Researcher: The target is a Pseudovibrio type VI secretion lipoprotein of the VC_A0113 family, or possibly one domain of it.

Target sequence: MPVMITTTVIADKELNQNAEGMSTPVQVKIFYLTSDAEFKTHDFFTLFEKGDQVLGKNLLDMKEVFIAPGKIMKVAVKVDPSVAFVAVLGAFRKVDTGTWSSVIMVPNNKPSSLIAYLSKLEITLQPDKTVKEGWFY

Starting minibinder: SVAVGRRFQYRAANLLFDARSPEEARRRLREIAETRAFREAMEAYREAGAREEGRRFFDQLREALSEDYGDPFSREDLRPFYEGLE

Structure prediction before any mutation:
């Protein structure tokens, strides 16, 4: 029976700033995984360009969105109950020193609500604290 | 391979997002459509059977740009991109 994972993507007003200091949108990829091992071993360009290939059978679904500075959007996906991790990456213009990805464990076969927060050149993933049941592990 | 298209997406998106006006965004789009990189990316999507991924990228890009400007692109501005995926 598929389970719902809802990720609220939240972007700060200071986001993906160019050389002139102007904030710009970021492409976000959300990976629904049975294991986080392969995700953790690859660099940004490999995951961005070939994530479906290198993650292989561990990748059960993937979603892609653009988020603009200061905006909020929700990505709701019904996933196979064997999904045990959610990973995100942000396609920031500079990935060398920022935190361009984050991974979180989610309970099997139970709904989860997550927040993907983007600010500057960083993305973090955390449980949505208004919904506690997805963060039991 | 689809990786060529995705690399193009990454570069093109940042170039378009740097535009400070709808007119600048349109100008940059026209310039991008005339490049070898654009042609190679469209061919890569076609050869990989990933045309819908390419279309989805442009739809989402337009939506992101319209947060500030409204949709800056006419049907004619976008025609090379959608036809390039045919």
């Amino acid at each position: 029976m598929p389970v719902m994972i809802t990720t609220t993507v939240i972007a700060d007003k200071e986001l993906n700033q160019n050389a002139e200091g102007m904030s710009t949108p970021v492409q976000v990829k959300i990976f629904y995984l049975t294991s986080d091992a392969e995700f953790k071993t690859h660099d940004f360009f490999t995951l961005f360009e070939k994530g479906d290939q290198v993650l292989g059978k561990n990748l059960l679904d993937m979603k892609e969105v653009f988020i603009a500075p200061g905006k909020i959007m929700k990505v709701a996906v019904k996933v196979d109950p064997s999904v045990a991790f959610v990973a995100v990456l942000g396609a920031f213009r500079k990935v060398d020193t920022g935190t361009w990805s984050s991974v979180i464990m989610v309970p099997n076969n139970k709904p989860s609500s997550l927040i993907a927060y983007l600010s500057k050149l960083e993305i973090t993933l955390q449980p949505d604290k208004t919904v506690k049941e997805g963060w039991f592990y | 391979s689809v990786a060529v298209g995705r690399r193009f997406q990454y570069r093109a998106a940042n170039l378009l997002f740097d535009a400070r006006s709808p007119e600048e965004a349109r100008r940059r789009l026209r310039e991008i459509a005339e490049t070898r990189a654009f042609r190679e990316a469209m061919e890569a999507y076609r050869e990989a059977g990933a045309r819908e991924e390419g279309r989805r990228f442009f739809d989402q890009l337009r939506e992101a740009l319209s947060e500030d400007y409204g949709d800056p692109f006419s049907r004619e501005d976008l025609r090379p991109f959608y036809e390039g995926l045919e």

Modeller: The structures are computed rather than measured, so every effect on binding is a prediction too.

Researcher: The first mutant is Q9→R. Binder Q9, on helix 1, only grazes target Q27. What happens?

Modeller: The edit is expected to reduce affinity, so the starting design stays. R9 forms a salt bridge with target E64 but also sits near the positive target K29. Binder Y10 loses its hydrogen bond to the backbone of target R93, and binder E67 stops packing against target K71. The repulsion and these losses may outweigh the new bridge.

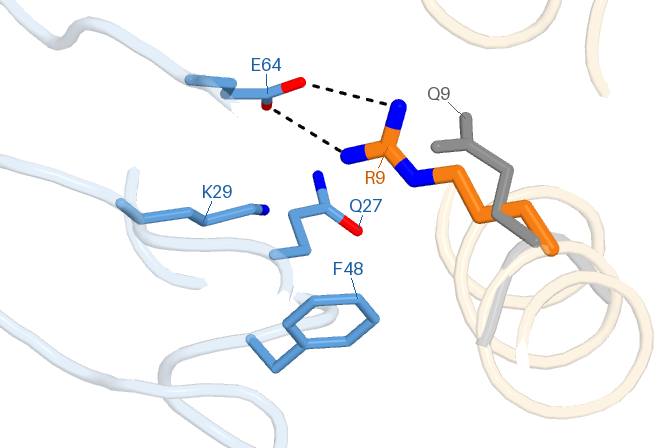
Binder Q9→R, with the old side chain in gray, the new one in orange, and target Q27, K29, F48 and E64 in blue. Here and below, any dashes link polar atoms that lie close in one sampled model; some don't hold up in repeat predictions, and the text doesn't count them.

Researcher: What about Y10→F? Binder Y10 lies among target F44, F45, F48, A91 and F92, and hydrogen-bonds to the backbone of target F92 and R93.

Modeller: Computed binding goes up, and F10 is carried forward. The ring keeps those nonpolar neighbors except F45, while the hydrogen bonds disappear. This largely aromatic pocket may prefer a ring with no hydroxyl to strip of water. Elsewhere, binder D68 replaces binder A64 against target P25, and binder E67 loses its salt bridge to target K71.

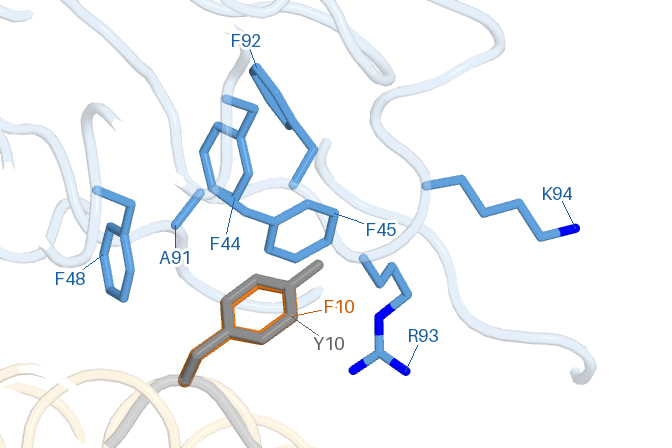
Binder Y10→F among target F44, F45, F48, A91, F92 and R93.

Researcher: So binder D68, on helix 4, now rests against target P25. How does D68→Y fare?

Modeller: It is expected to enhance affinity and joins F10 in the best design so far. Y68 lies against target T24, P25 and P69 and hydrogen-bonds to the backbone of target S23. A broad ring probably covers these loop prolines better than a short, charged side chain can.

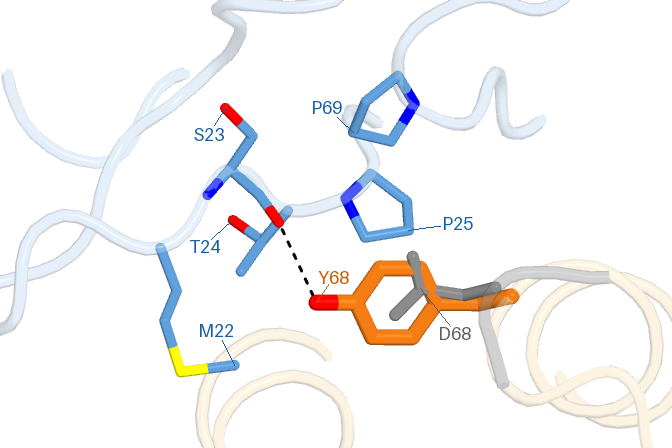
Binder D68→Y with target M22, S23, T24, P25 and P69.

Researcher: Binder L61, on the same helix, contacts target F66. What does L61→W do?

Modeller: Computed binding is about the same, so leucine stays. W61 still meets F66. Binder F10 trades target F92 for F45, binder Y68 adds packing against target S23, and binder Q60 loses target F66. The larger ring seems to redistribute contacts without a net benefit.

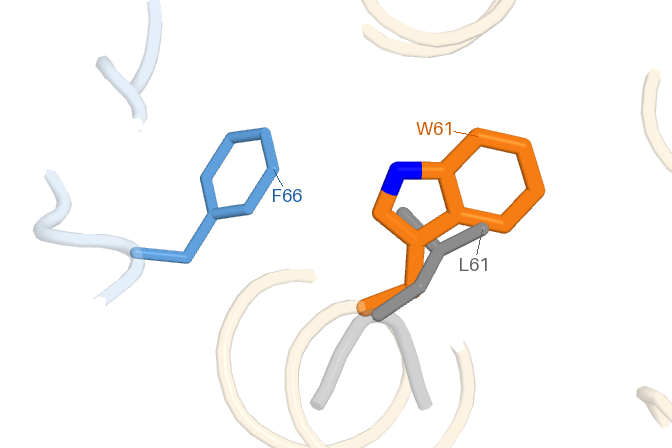
Binder L61→W beside target F66.

Researcher: On helix 1, binder R6 leans on target E49, hydrogen-bonds to its backbone and forms a salt bridge with target D52, while lying near the like charge of target K29. What comes of R6→A?

Modeller: It is expected to hurt badly, and arginine is kept. A6 touches target F48 and E49, but a methyl group cannot supply the hydrogen bond or salt bridge. Binder Q60 also loses target F66. Arginine's polar contacts appear to be worth much more than relief from the repulsion.

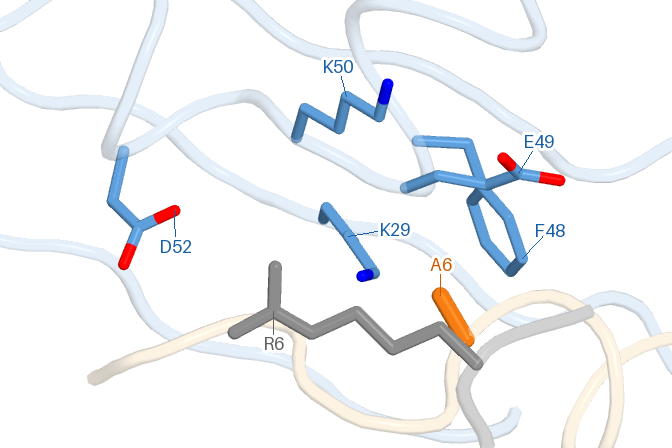
Binder R6→A with target K29, F48, E49, K50 and D52.

Researcher: One turn away, binder A3 sits against target E49 and K50. What about A3→R?

Modeller: That mutant comes out behind in the prediction. R3 still touches E49, without forming a salt bridge, and packing against K50 gives way to a close approach of two positive charges. Alanine, which stays, probably suits this spot of mixed charge by being small and neutral.

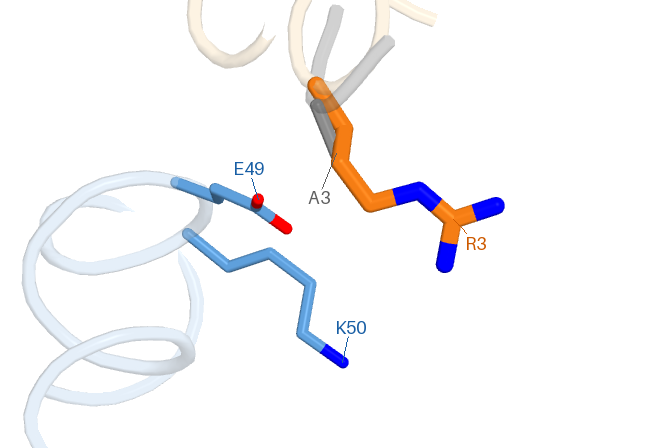
Binder A3→R next to target E49 and K50.

Researcher: Binder Q60, on helix 4, hydrogen-bonds to the backbone of target E64 and touches target F66. How does Q60→D compare?

Modeller: It is predicted to be harmless, with no gain to carry forward. D60 keeps the F66 contact and drops the hydrogen bond, which suggests that this bond adds little overall.

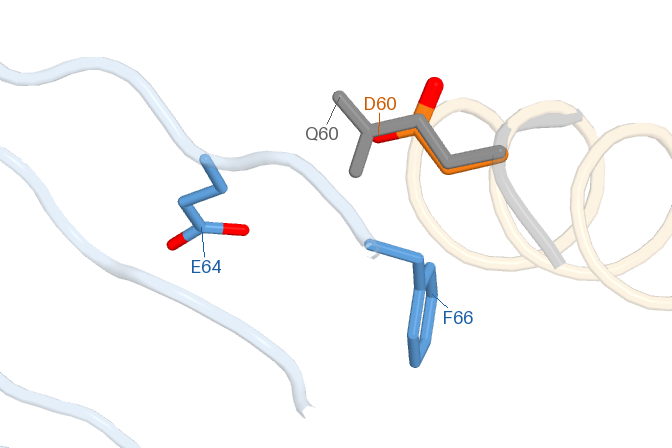
Binder Q60→D with target E64 and F66.

Researcher: Back at binder Q9, with its faint contact to target Q27, what does Q9→Y give?

Modeller: Computed binding goes down, so glutamine remains. Y9 reaches target Q27 and F66, but binder F57 and Q60 both lose F66. Target E64 picks up a contact with binder F57 and a salt bridge with binder R56, apparently without compensating. As with arginine, a larger residue here seems to disturb contacts made by others.

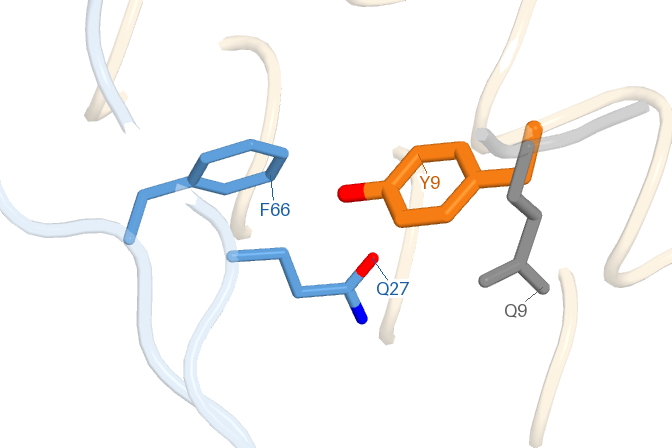
Binder Q9→Y beside target Q27 and F66.

Researcher: And Q60→N, shortening the binder amide that meets target F66 and the backbone of target E64?

Modeller: It comes out level in the prediction and is not adopted. N60 preserves both the hydrogen bond and the F66 contact, so the shorter amide appears to do the same job.

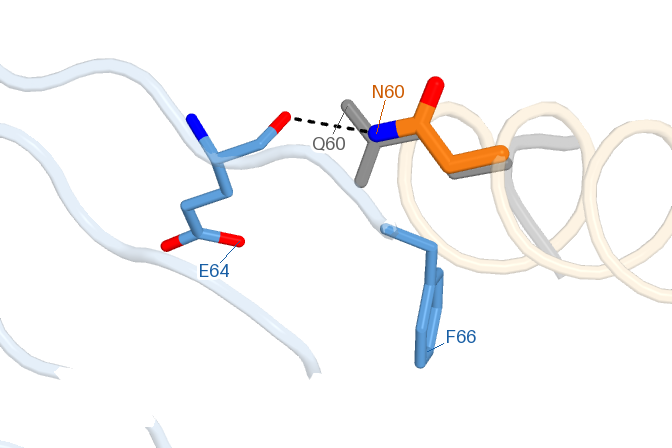
Binder Q60→N near target E64 and F66.

Researcher: Binder D18, on helix 1, has a hydrogen bond to target N18 and a salt bridge to target R93. What is the effect of D18→E?

Modeller: It is predicted to be very harmful, and aspartate stays. E18 finds no lasting partner, and the binder shifts on the target. Binder R6 loses its bridge to target D52, while binder A3 and R7 lose packing against target K50 and E49, respectively. The charge is unchanged, so the likely cause is that one extra methylene spoils a precise polar fit.

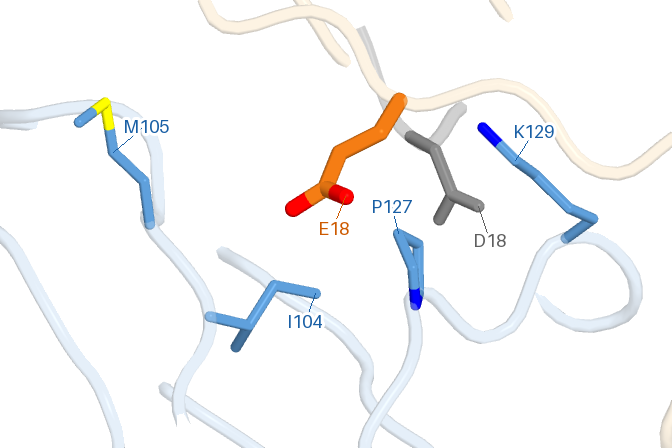
Binder D18→E, with the old binder overlaid on the new pose and target I104, M105, P127 and K129 drawn.

Researcher: What about Q60→L, which puts a hydrocarbon where the binder's glutamine meets target F66 and the backbone of target E64?

Modeller: It is expected to help, and the best design so far now carries F10, L60 and Y68. Leucine gives up the hydrogen bond and nestles against both E64 and F66, while binder F10 regains target F45. Given the unchanged predictions for aspartate and asparagine, nonpolar packing seems more valuable here than hydrogen bonding.

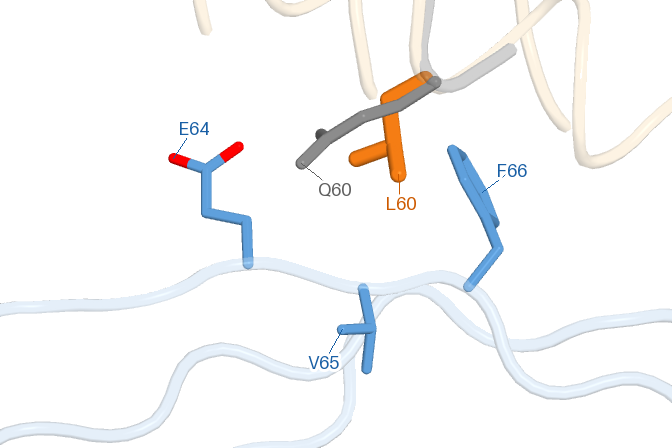
Binder Q60→L with target E64, V65 and F66.

Researcher: Binder Y68 covers target T24, P25 and P69 and bonds to the backbone of target S23. What happens with Y68→G?

Modeller: Computed binding goes down sharply, so tyrosine is retained. G68 holds none of those contacts. The rest of the interface keeps its partners, which points to the missing side chain as the cause, although glycine may also loosen the helix.

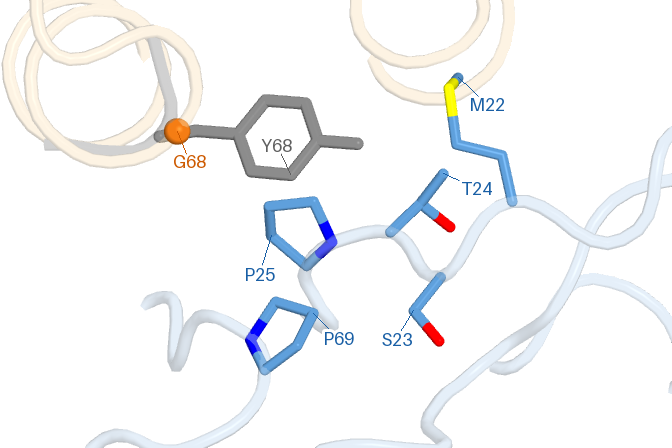
Binder Y68→G alongside target M22, S23, T24, P25 and P69.

Researcher: Near the start of helix 1, binder V2 just brushes target E49 and Q53. How does V2→Y do?

Modeller: It is expected to reduce affinity and is set aside. Y2 merely skims target D52, while binder R6 loses its bridge to D52 and its hydrogen bond to target E49, pairing with target E64 instead. Binder F10 also loses target F45. The bulky ring may unsettle R6 while offering little itself.

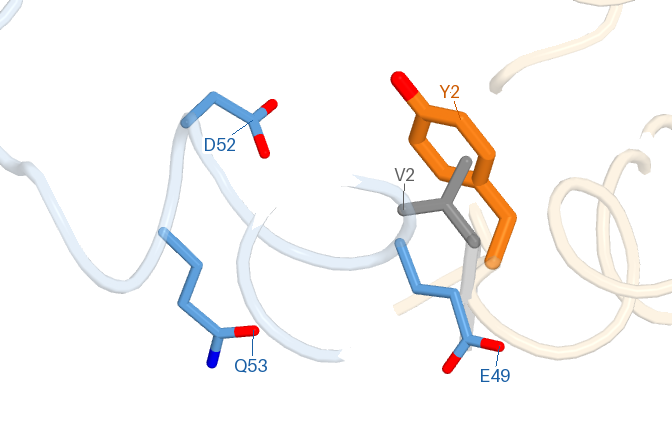
Binder V2→Y with target E49, D52 and Q53.

Researcher: What of Y68→L, replacing the binder ring that spans target S23, T24, P25 and P69?

Modeller: This mutant comes out behind in the prediction, so Y68 stays. L68 reaches only P25, and binder N14 loses a backbone hydrogen bond with target R93. The setback is smaller than with glycine, consistent with leucine covering part of the patch. These mutants do not separate the value of tyrosine's ring from that of its hydroxyl.

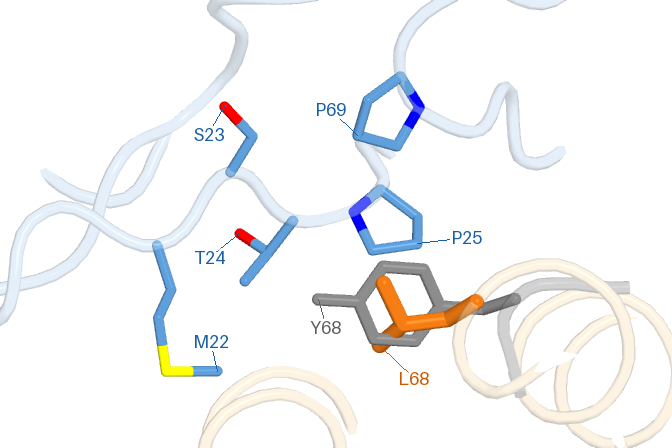
Binder Y68→L near target M22, S23, T24, P25 and P69.

Researcher: How about L61→I, moving the branch point of a binder side chain that touches target F66?

Modeller: Predicted affinity is essentially unchanged, and leucine is kept. I61 also touches F66. Together with the tryptophan mutant, this suggests that the position accepts several hydrophobic shapes.

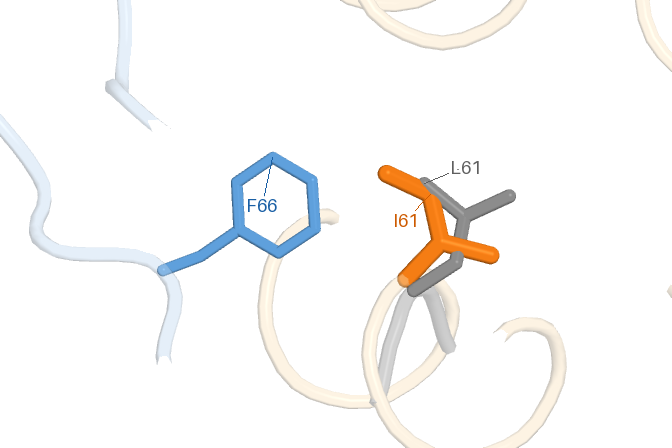
Binder L61→I next to target F66.

Researcher: Its neighbor, binder L60, lies against target E64 and F66. What does L60→F do?

Modeller: It is expected to reduce affinity greatly, so L60 remains. F60 touches the same residues, and binder F10 loses target F45. The contacts alone do not explain so large a drop, though the rigid ring may fit the space poorly.

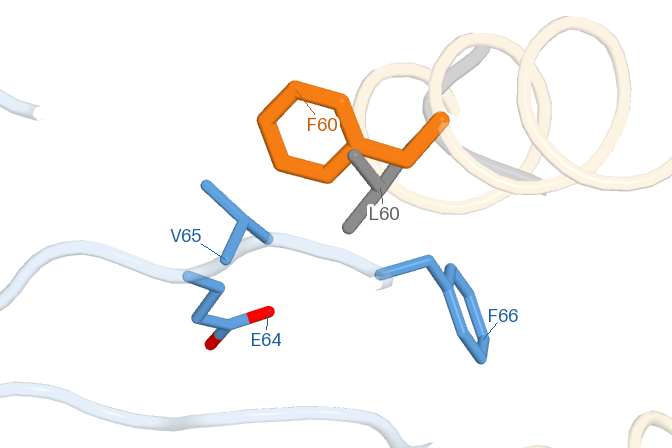
Binder L60→F beside target E64, V65 and F66.

Researcher: Returning to binder V2 and its light touch on target E49 and Q53, what about V2→T?

Modeller: It is predicted to be harmless but no better, so valine stays. T2 has no stable contact with the target. Threonine is close to valine in size, and the faint contacts it gives up probably matter little.

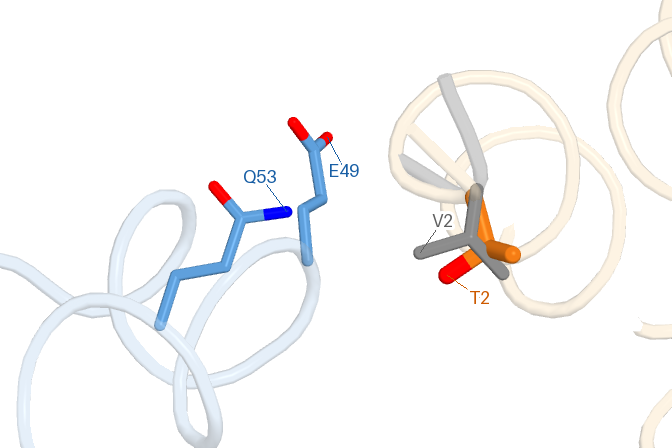
Binder V2→T with target E49 and Q53.

Researcher: And V2→P, at that same binder position on the fringe of target E49 and Q53?

Modeller: Computed binding holds about steady, and valine again stays. P2 does not consistently reach the target either. Proline often breaks helices, but it is commonly tolerated in the first turn, which may be why it costs nothing evident here.

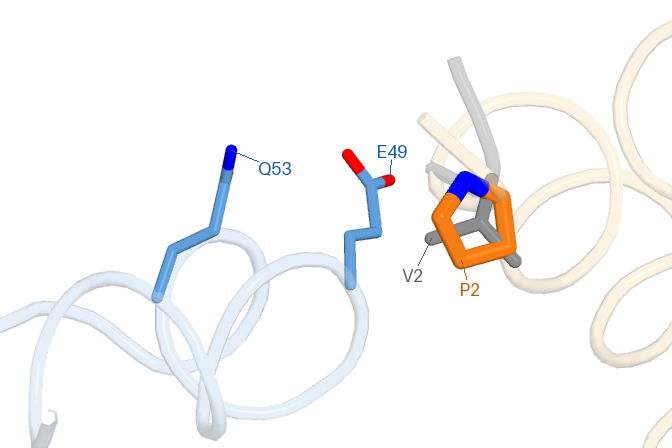
Binder V2→P near target E49 and Q53.

Researcher: Which design is best overall?

Modeller: The one combining Y10→F, Q60→L and D68→Y. It comes out far ahead of the starting design in the prediction, and its interface is modelled with confidence.

Final sequence: SVAVGRRFQFRAANLLFDARSPEEARRRLREIAETRAFREAMEAYREAGAREEGRRFFDLLREALSEYYGDPFSREDLRPFYEGLE

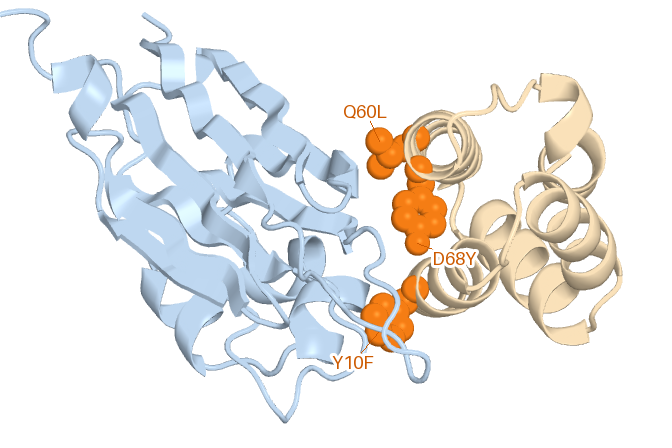
The whole final complex, with the target in pale blue, the binder in pale orange, and the side chains of binder F10, L60 and Y68 as orange spheres.

Researcher: What does this target want from a binder?

Modeller: The predictions favor well-fitted nonpolar side chains on helices 1 and 4. Binder position 10 does better with phenylalanine than tyrosine in the pocket of target F44, F45, F48, A91 and F92. Position 68 favors tyrosine across target S23, T24, P25 and P69, and position 60 favors leucine against target E64 and F66. Binder A13, F17, F57 and A64 also gather around target F66, though no mutant tests them.

The predictions also favor keeping two polar anchors on helix 1: binder R6, paired with target E49 and D52, and binder D18, paired with target N18 and R93. There is more freedom at binder position 61, which accepts leucine, isoleucine or tryptophan, and at position 2, which accepts valine, threonine or proline.

The binder edits to avoid most, by predicted cost, are alanine at 6, glutamate at 18, phenylalanine at 60 and glycine at 68, with leucine at 68 a lesser loss. The predictions also disfavor arginine at 3 or 9, where it approaches a target lysine, and tyrosine at 2 or 9, where added bulk appears to disturb contacts the binder already makes.